User: The target is a nucleotide kinase from Bacillota, possibly just one domain: MKNIYLIGGTMGVGKTTTCQILKNKLADCVFLDGDWCWDMNPFQVTPETKKMVMENICFLLNQFIHCSAYENIIFC

The starting nanobody, numbered sequentially: QVQLVETGGGLVQPGGSLRLSCTASGFTLYDSITTWYRQAPGKQRELVATIKSRSDRTNYTDSVRGRFTISRDNTKNMVYLQMNSLKPEDTAVYYCNVIWDDSWGQGTQVTVSS

Structure prediction before any mutation:
Amino acid sequence: MKNIYLIGGTMGVGKTTTCQILKNKLADCVFLDGDWCWDMNPFQVTPETKKMVMENICFLLNQFIHCSAYENIIFC
Amino acid sequence: QVQLVETGGGLVQPGGSLRLSCTASGFTLYDSITTWYRQAPGKQRELVATIKSRSDRTNYTDSVRGRFTISRDNTKNMVYLQMNSLKPEDTAVYYCNVIWDDSWGQGTQVTVSS
């Protein structure tokens, strides 16, 4: 059984740091940092880049869900 | 519930300056990509400036580059738009928004007129 942790909403603390700690505490865990998905030069927010980033996120999460090596998936 | 409030608009003469403020309740702007948009009467909303989450990386639409500066004050949980050398074409309602949020605040009116 797979567990998916969606870390978001109203949290006012360092999400990336918290998610890294959680990744290292959970067995067989993979972490996708939403902030890394925007780590590009130049930094641009356009209809095209929004589409690209959303498709990348969905693709990576789908790959993690179907990979039997990992039971725990964190996205923040 | 994501709630953003824009303030600081007003009437200024060409060449003038204004600073807009974006405040948030319920979450930290440091952890979000925040973008200023503007919408002039009869036009589509357009991107003006954006600041990346957890960094000082920014980008601007070409028509405002060098005149506008987006910044963030993490201690006050605020994002600003400093607008200098204002022109009549900058007249619009200005909105702040975070990535993936389809809801919009009331915005703040900026009018540049002699």

All structures and outcomes here are computed predictions, with no measurements behind them.

How does mutating the binder's Thr50 to Ile and Arg57 to Glu change predicted binding? In CDR2, Thr50 rests against target Phe43 and Val45, while Arg57 salt-bridges target Asp39 and hydrogen-bonds to Met40's backbone.

Expert: It erodes it severely, leaving no credible pose. Either added bulk or charge reversal could be responsible. The starting design remains the incumbent, the best so far.

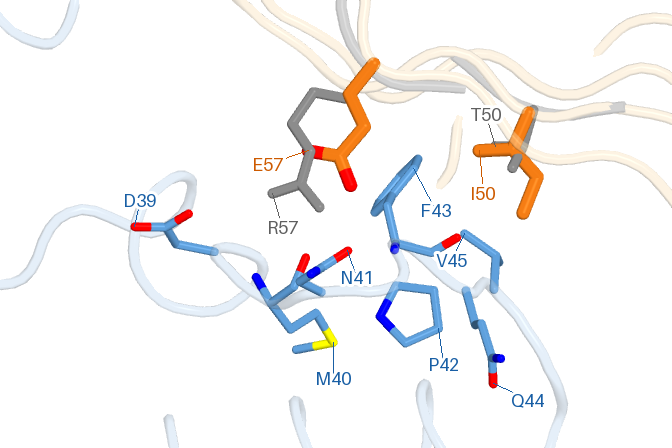
Arg57 to Glu and Thr50 to Ile, overlaid on the earlier pose near target Asp39 through Val45, with old side chains gray, new ones orange and target residues blue. Dashes in these pictures mark polar contacts in a single prediction; a bond that most other predictions lack is treated as absent in the text.

User: Do Ile33 to Leu and Thr50 to Tyr reduce predicted binding? Ile33, in CDR1, touches target Trp38 and Phe43.

Expert: Yes, sharply, and the mutant cannot be placed reliably. Tyrosine may be too large at 50, though reshaping residue 33 could also matter.

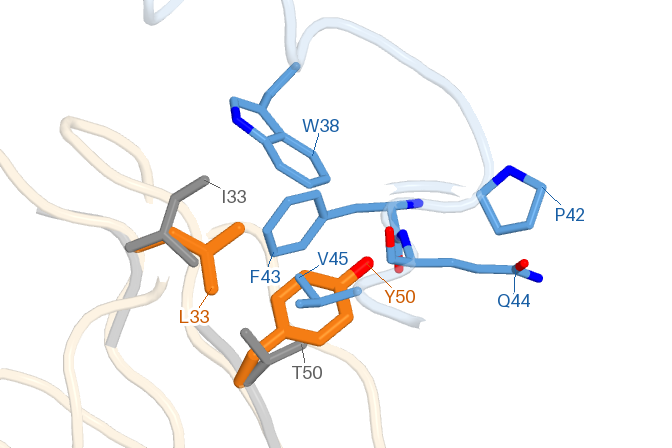
Thr50 to Tyr and Ile33 to Leu, overlaid on the earlier pose near target Trp38, Phe43 and Val45.

User: Do Gly26 to Leu, Phe27 to Lys and Ile33 to Phe push predicted affinity up or down? Gly26 grazes target Thr10, and Phe27 grazes Gly9 and Thr10.

Expert: Far down. With no dependable pose, the cause cannot be assigned among these CDR1 mutations.

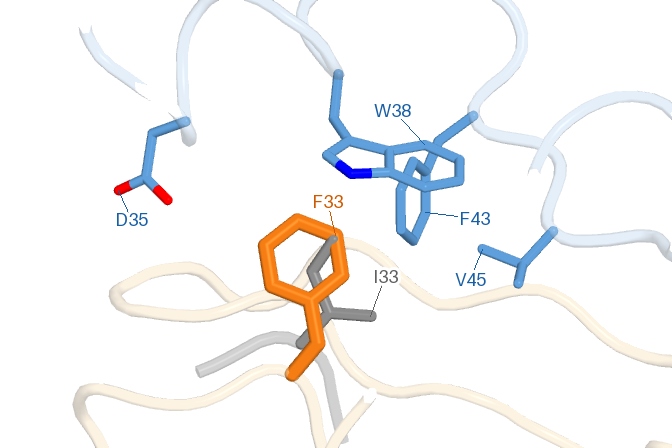
Ile33 to Phe beside target Asp35, Trp38, Phe43 and Val45.

User: Explain briefly what Phe27 to Trp, Thr28 to Ile and Arg57 to Glu do. Thr28 only brushes target Met11 and Gly12.

Expert: They boost predicted binding, making this the incumbent. Trp27 lies against target Gly8 and Gly9, while Ile28 meets Met11 and forms a backbone hydrogen bond with Gly9. Glu57 trades arginine's polar contacts for packing against target Phe43, and binder Lys52 loses its bonds to target Asp35. Glycines leave the backbone exposed for a broad ring to cover, so a closer CDR1 fit plausibly explains the gain.

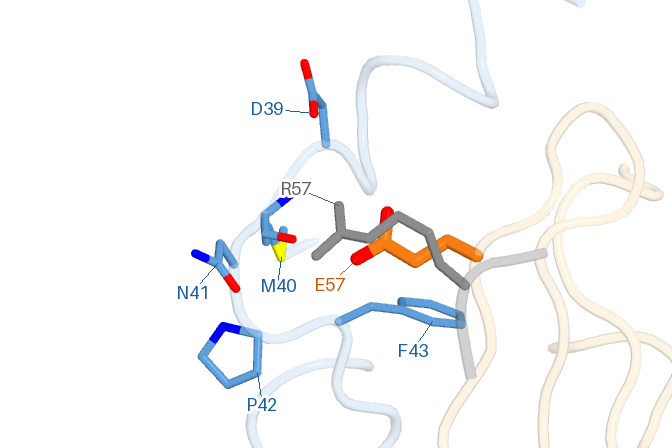
Arg57 to Glu beside target Asp39 through Phe43.

User: Do Thr50 to Met and Asn59 to Leu weaken predicted binding? Asn59 touches target Phe43 and hydrogen-bonds to its backbone.

Expert: Yes, greatly, and no convincing pose emerges. Leucine's side chain cannot make that bond, and methionine may crowd position 50.

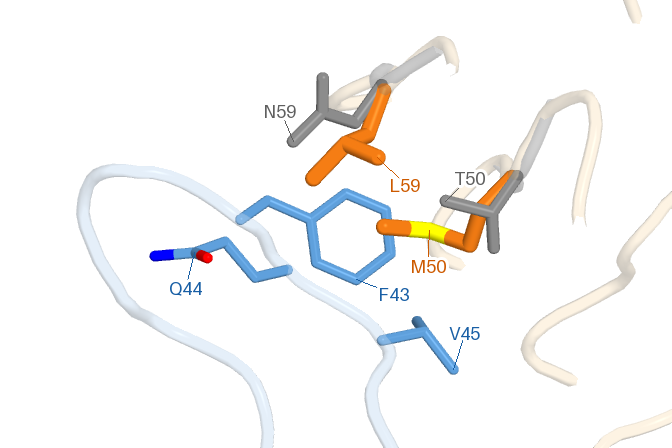
Asn59 to Leu and Thr50 to Met, overlaid on the earlier pose near target Phe43, Gln44 and Val45.

User: Which way do Trp27 to Phe and Ser32 to Asn move predicted affinity? Trp27 covers target Gly8 and Gly9, and Ser32 hydrogen-bonds to the backbone of target Asp35.

Expert: Steeply down. The binder shifts, neither new residue keeps a steady contact, and Ile28 loses its bond to target Gly9. The smaller ring or the larger residue at 32 may unseat CDR1.

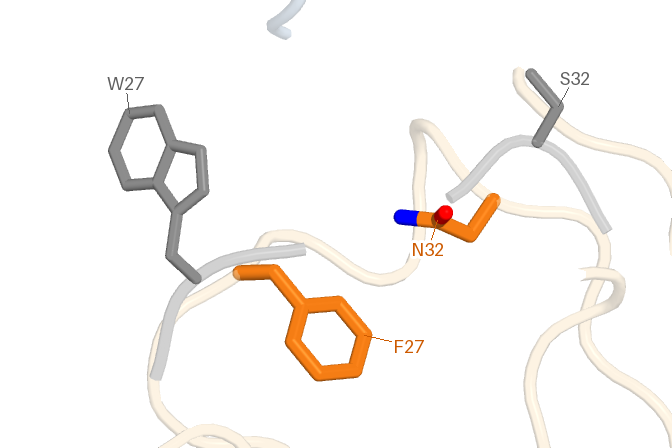
Trp27 to Phe and Ser32 to Asn, with the old binder overlaid on the new pose and no target residue close enough to draw.

User: How do Leu29 to Phe and Thr50 to Ser affect binding? Leu29 touches target Leu6, and Thr50 still meets Phe43 and Val45.

Expert: They are predicted to strengthen it, and both carry forward. Phe29 reaches target Phe75 as well as Leu6, and Ser50 keeps threonine's partners. Binder Asn59 adds a hydrogen bond to target Val45's backbone, and framework Leu47 reaches target Thr46. Losing a methyl group at 50 may let this loop settle closer, though Phe29 could also contribute.

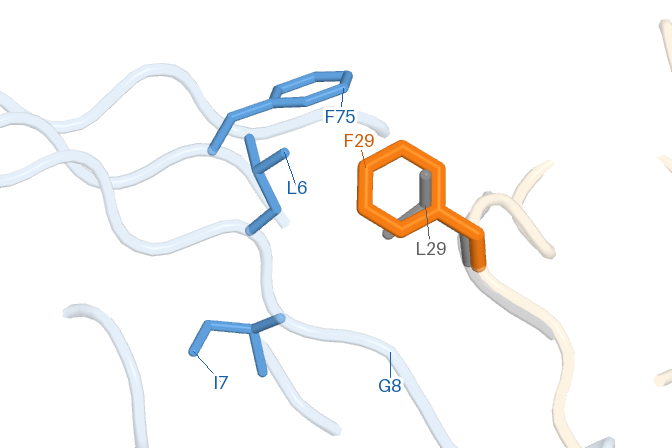
Leu29 to Phe beside target Leu6, Ile7, Gly8 and Phe75.

User: Do Thr34 to Ser, Glu57 to Asp and Thr58 to His lower predicted binding? Thr34 grazes target Met11, Glu57 leans on Phe43, and Thr58 brushes it.

Expert: Yes, they lower it. Ser34 and His58 stay marginal, while Asp57 only skims target Phe43, perhaps because it is shorter. Binder Tyr30 also loses its packing against target Trp38.

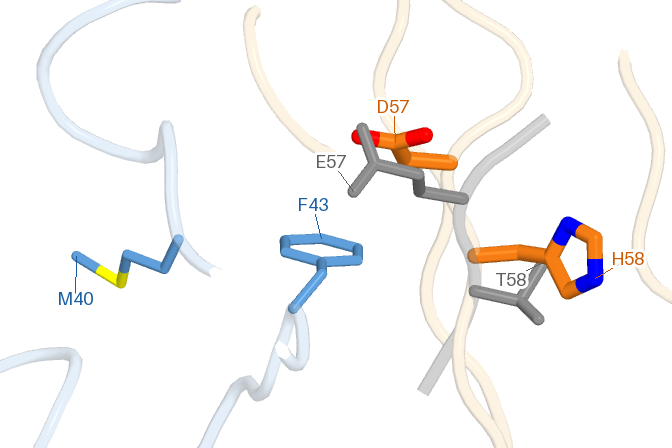
Glu57 to Asp and Thr58 to His beside target Met40 and Phe43.

User: What is your view of Trp27 to Thr with Ser50 to Tyr? The old residues contact the target's Gly8–Gly9 and Phe43–Val45 stretches, respectively.

Expert: Predicted affinity goes far down, without a trustworthy pose. Removing the ring at 27 and adding one at 50 could each spoil the fit.

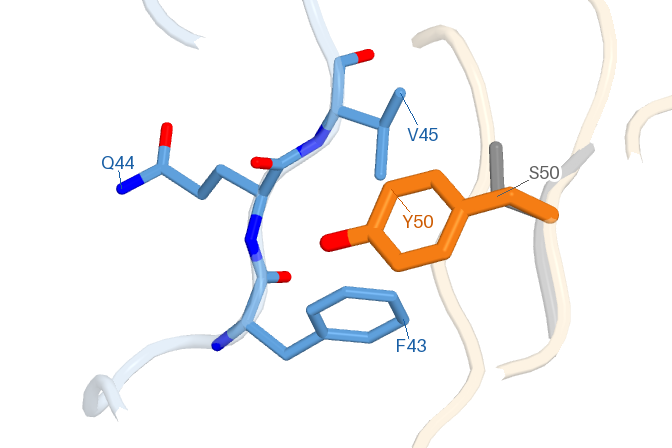
Ser50 to Tyr, overlaid on the earlier pose near target Phe43, Gln44 and Val45.

User: Describe the effect of Thr35 to Met, Glu57 to Phe and Trp100 to Ile. Thr35 grazes target Val45, Glu57 touches Phe43, and Trp100, in CDR3, spans Trp38, Val53, Met54 and Ile57.

Expert: They badly erode predicted binding. Met35 presses against target Val45, but Phe57 hardly reaches Phe43, and Ile100 keeps only Met54. That hydrophobic helical surface probably needs tryptophan's breadth.

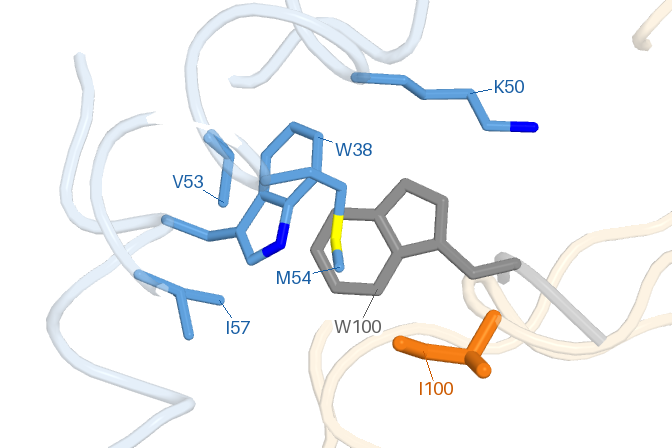
Trp100 to Ile beside target Trp38, Lys50, Val53, Met54 and Ile57.

User: Do Arg54 to Ser and Asn59 to Val reduce predicted binding? Arg54 salt-bridges target Asp35 but sits near the like-charged Lys15. Asn59 bonds to the backbone of target Phe43 and Val45.

Expert: Yes, they reduce it. Ser54 still touches target Asp35 and Val59 meets Phe43 and Val45, but the salt bridge and those hydrogen bonds disappear. Their loss seems to outweigh any relief from repulsion.

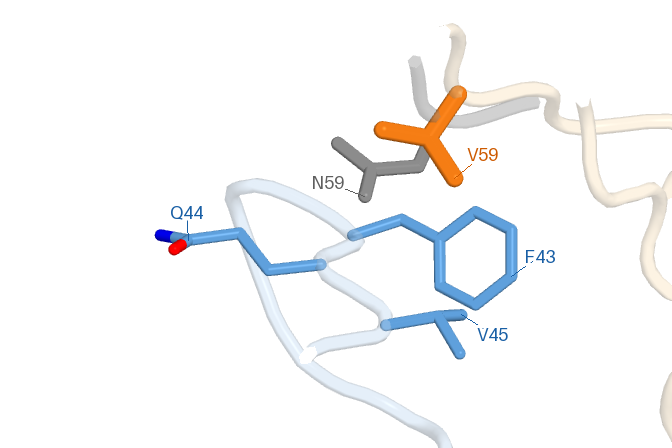
Asn59 to Val beside target Phe43, Gln44 and Val45.

User: Does reverting Phe29 to Leu and Glu57 to Arg push predicted affinity up or down? Phe29 contacts target Leu6 and Phe75, and Glu57 contacts Phe43.

Expert: Down. Leu29 lets go of target Phe75, while Arg57 keeps Phe43 and hydrogen-bonds to Asn41 and Met40's backbone. Binder Tyr30 and Ser32 lose contacts with target Trp38 and Asp35, so gains in CDR2 may come at CDR1's expense.

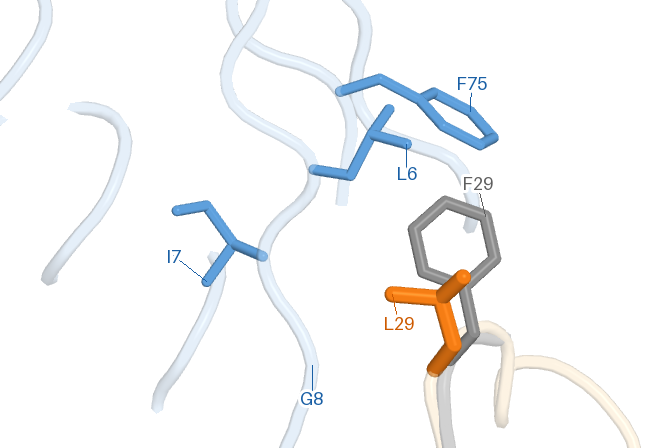
Phe29 to Leu beside target Leu6, Ile7, Gly8 and Phe75.

User: How do Gly26 to His and Thr35 to Pro change binding? Gly26 skims target Gly9 and Thr10, and Thr35 skims Val45.

Expert: Predicted binding collapses, and the pose is unresolved. Such faint contacts don't explain that. Losing glycine's flexibility or introducing a rigid proline may distort the binder itself.

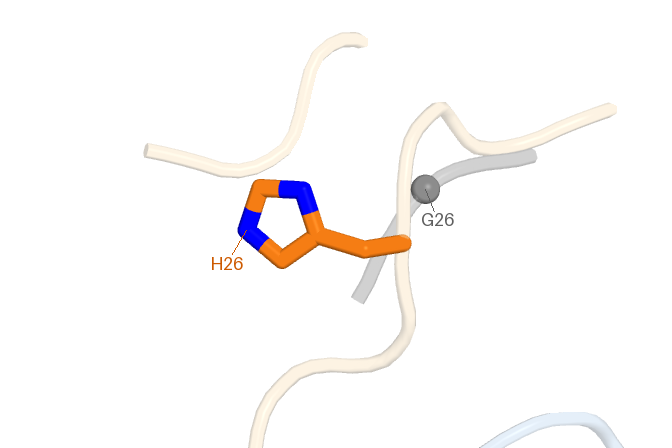
Gly26 to His, with no target residue close enough to draw.

User: Do Asp31 to Glu, Ser50 to Asn and Arg54 to Gly hurt predicted binding? Asp31 pairs with target Lys15, Ser50 touches Phe43 and Val45, and Arg54 pairs with Asp35.

Expert: Yes, severely, leaving no reliable placement. Glycine cannot form a salt bridge, glutamate changes the reach of the charge, and asparagine again enlarges position 50. Any could be responsible.

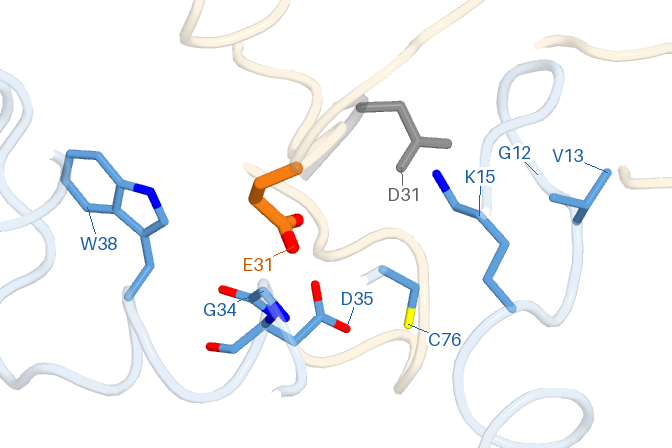
Asp31 to Glu beside target Gly12, Lys15, Asp35 and Trp38.

User: Where do Phe29 to Val and Lys52 to Arg send predicted affinity? Phe29 touches target Leu6 and Phe75. Lys52 lies along Trp38 and Phe43, bonding to Trp38's backbone.

Expert: Down. Arg52 keeps the aromatic contacts and salt-bridges target Asp35, but Val29 leaves its hydrophobic partners for a backbone bond to Lys15. Valine may be too short, and binder Ser32 also loses a hydrogen bond to target Asp35.

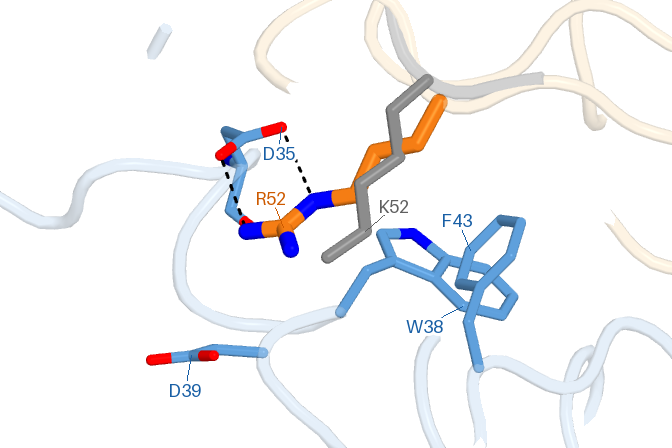
Lys52 to Arg beside target Asp35, Trp38, Asp39 and Phe43.

User: Explain briefly what Phe29 to Leu and Tyr30 to Asn do. Phe29 has those same contacts, while Tyr30 touches target Gly34, Trp38 and Phe75, hydrogen-bonding to Trp38 and Gly34's backbone.

Expert: They improve predicted binding, giving a new incumbent. Leu29 keeps target Leu6, and Asn30 hydrogen-bonds to Cys76's backbone. Binder Asp31 and Val98 now meet target Met11, and Asp31 bonds to Gly12's backbone. Leu29 also appeared in a weaker mutant, which points to Asn30, whose smaller size may let CDR1 nestle closer.

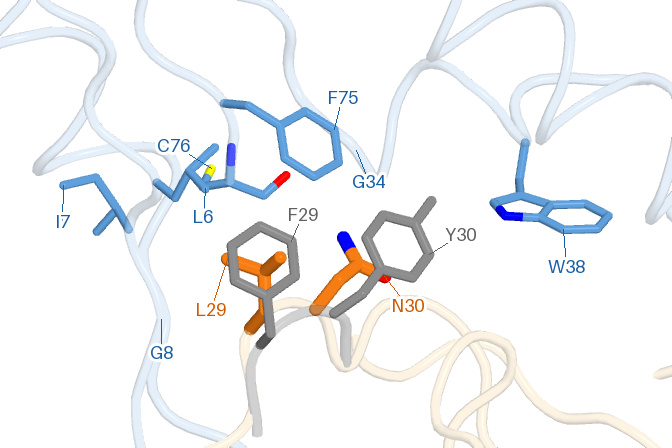
Tyr30 to Asn and Phe29 to Leu beside target Leu6, Gly34, Trp38, Phe75 and Cys76.

User: Do Trp27 to Leu, Leu29 to Tyr and Lys52 to Tyr reduce predicted binding? Trp27 covers target Gly8 and Gly9, Leu29 touches Leu6, and Lys52 lies along Trp38 and Phe43.

Expert: Yes, greatly. Tyr52 adds backbone bonds to target Asp35 and Asp39, but Leu27 keeps only Gly9, and Tyr29 leaves Leu6 for Gly8. Binder Asp31 also approaches the like-charged target Asp35. A disturbed CDR1 probably outweighs the new bonds.

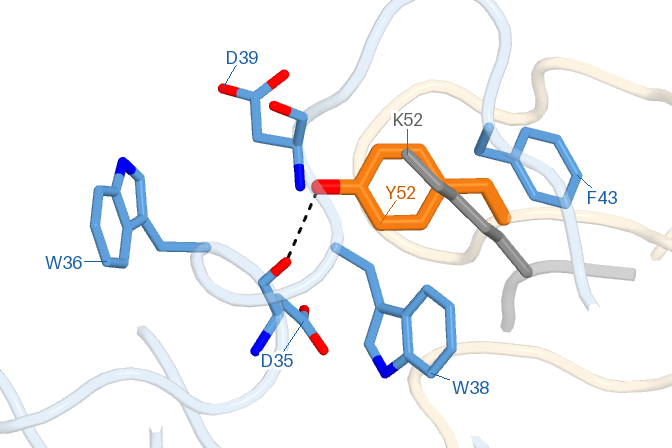
Lys52 to Tyr beside target Asp35, Trp38, Asp39 and Phe43.

User: Which design comes out best, and what does this target want?

Expert: The incumbent carries Phe27 to Trp, Thr28 to Ile, Tyr30 to Asn, Thr50 to Ser and Arg57 to Glu. It is predicted to bind far better than the start, with moderate confidence in its interface: QVQLVETGGGLVQPGGSLRLSCTASGWILNDSITTWYRQAPGKQRELVASIKSRSDETNYTDSVRGRFTISRDNTKNMVYLQMNSLKPEDTAVYYCNVIWDDSWGQGTQVTVSS

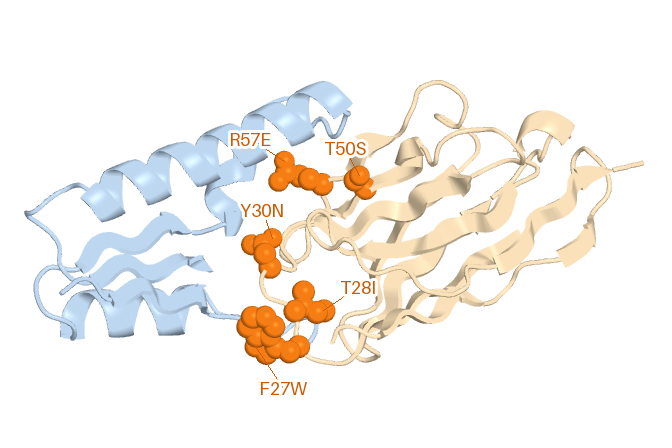
The final complex, with the target pale blue, the binder pale orange and side chains that differ from the start as orange spheres.

The predictions favor broad rings at binder position 27, over target Gly8 and Gly9, and at 100, over Trp38 and the Met54 helix. They favor hydrophobic Ile28 against target Met11, Leu or Phe at 29 against Leu6, and compact, polar Asn30. Around target Trp38 through Val45, they favor Ile33, Lys52, a small Ser50, Glu57 beside Phe43, and Asn59 bonding to the backbone. Binder Asp31 suits target Lys15, while Ser32 and Arg54 suit target Asp35.

Avoid enlarging position 50 beyond threonine, shrinking either tryptophan, making 59 nonpolar, replacing Gly26, or gaining CDR2 bonds at the cost of CDR1's fit. Every mutant combines several mutations, so these preferences for individual positions remain inferences.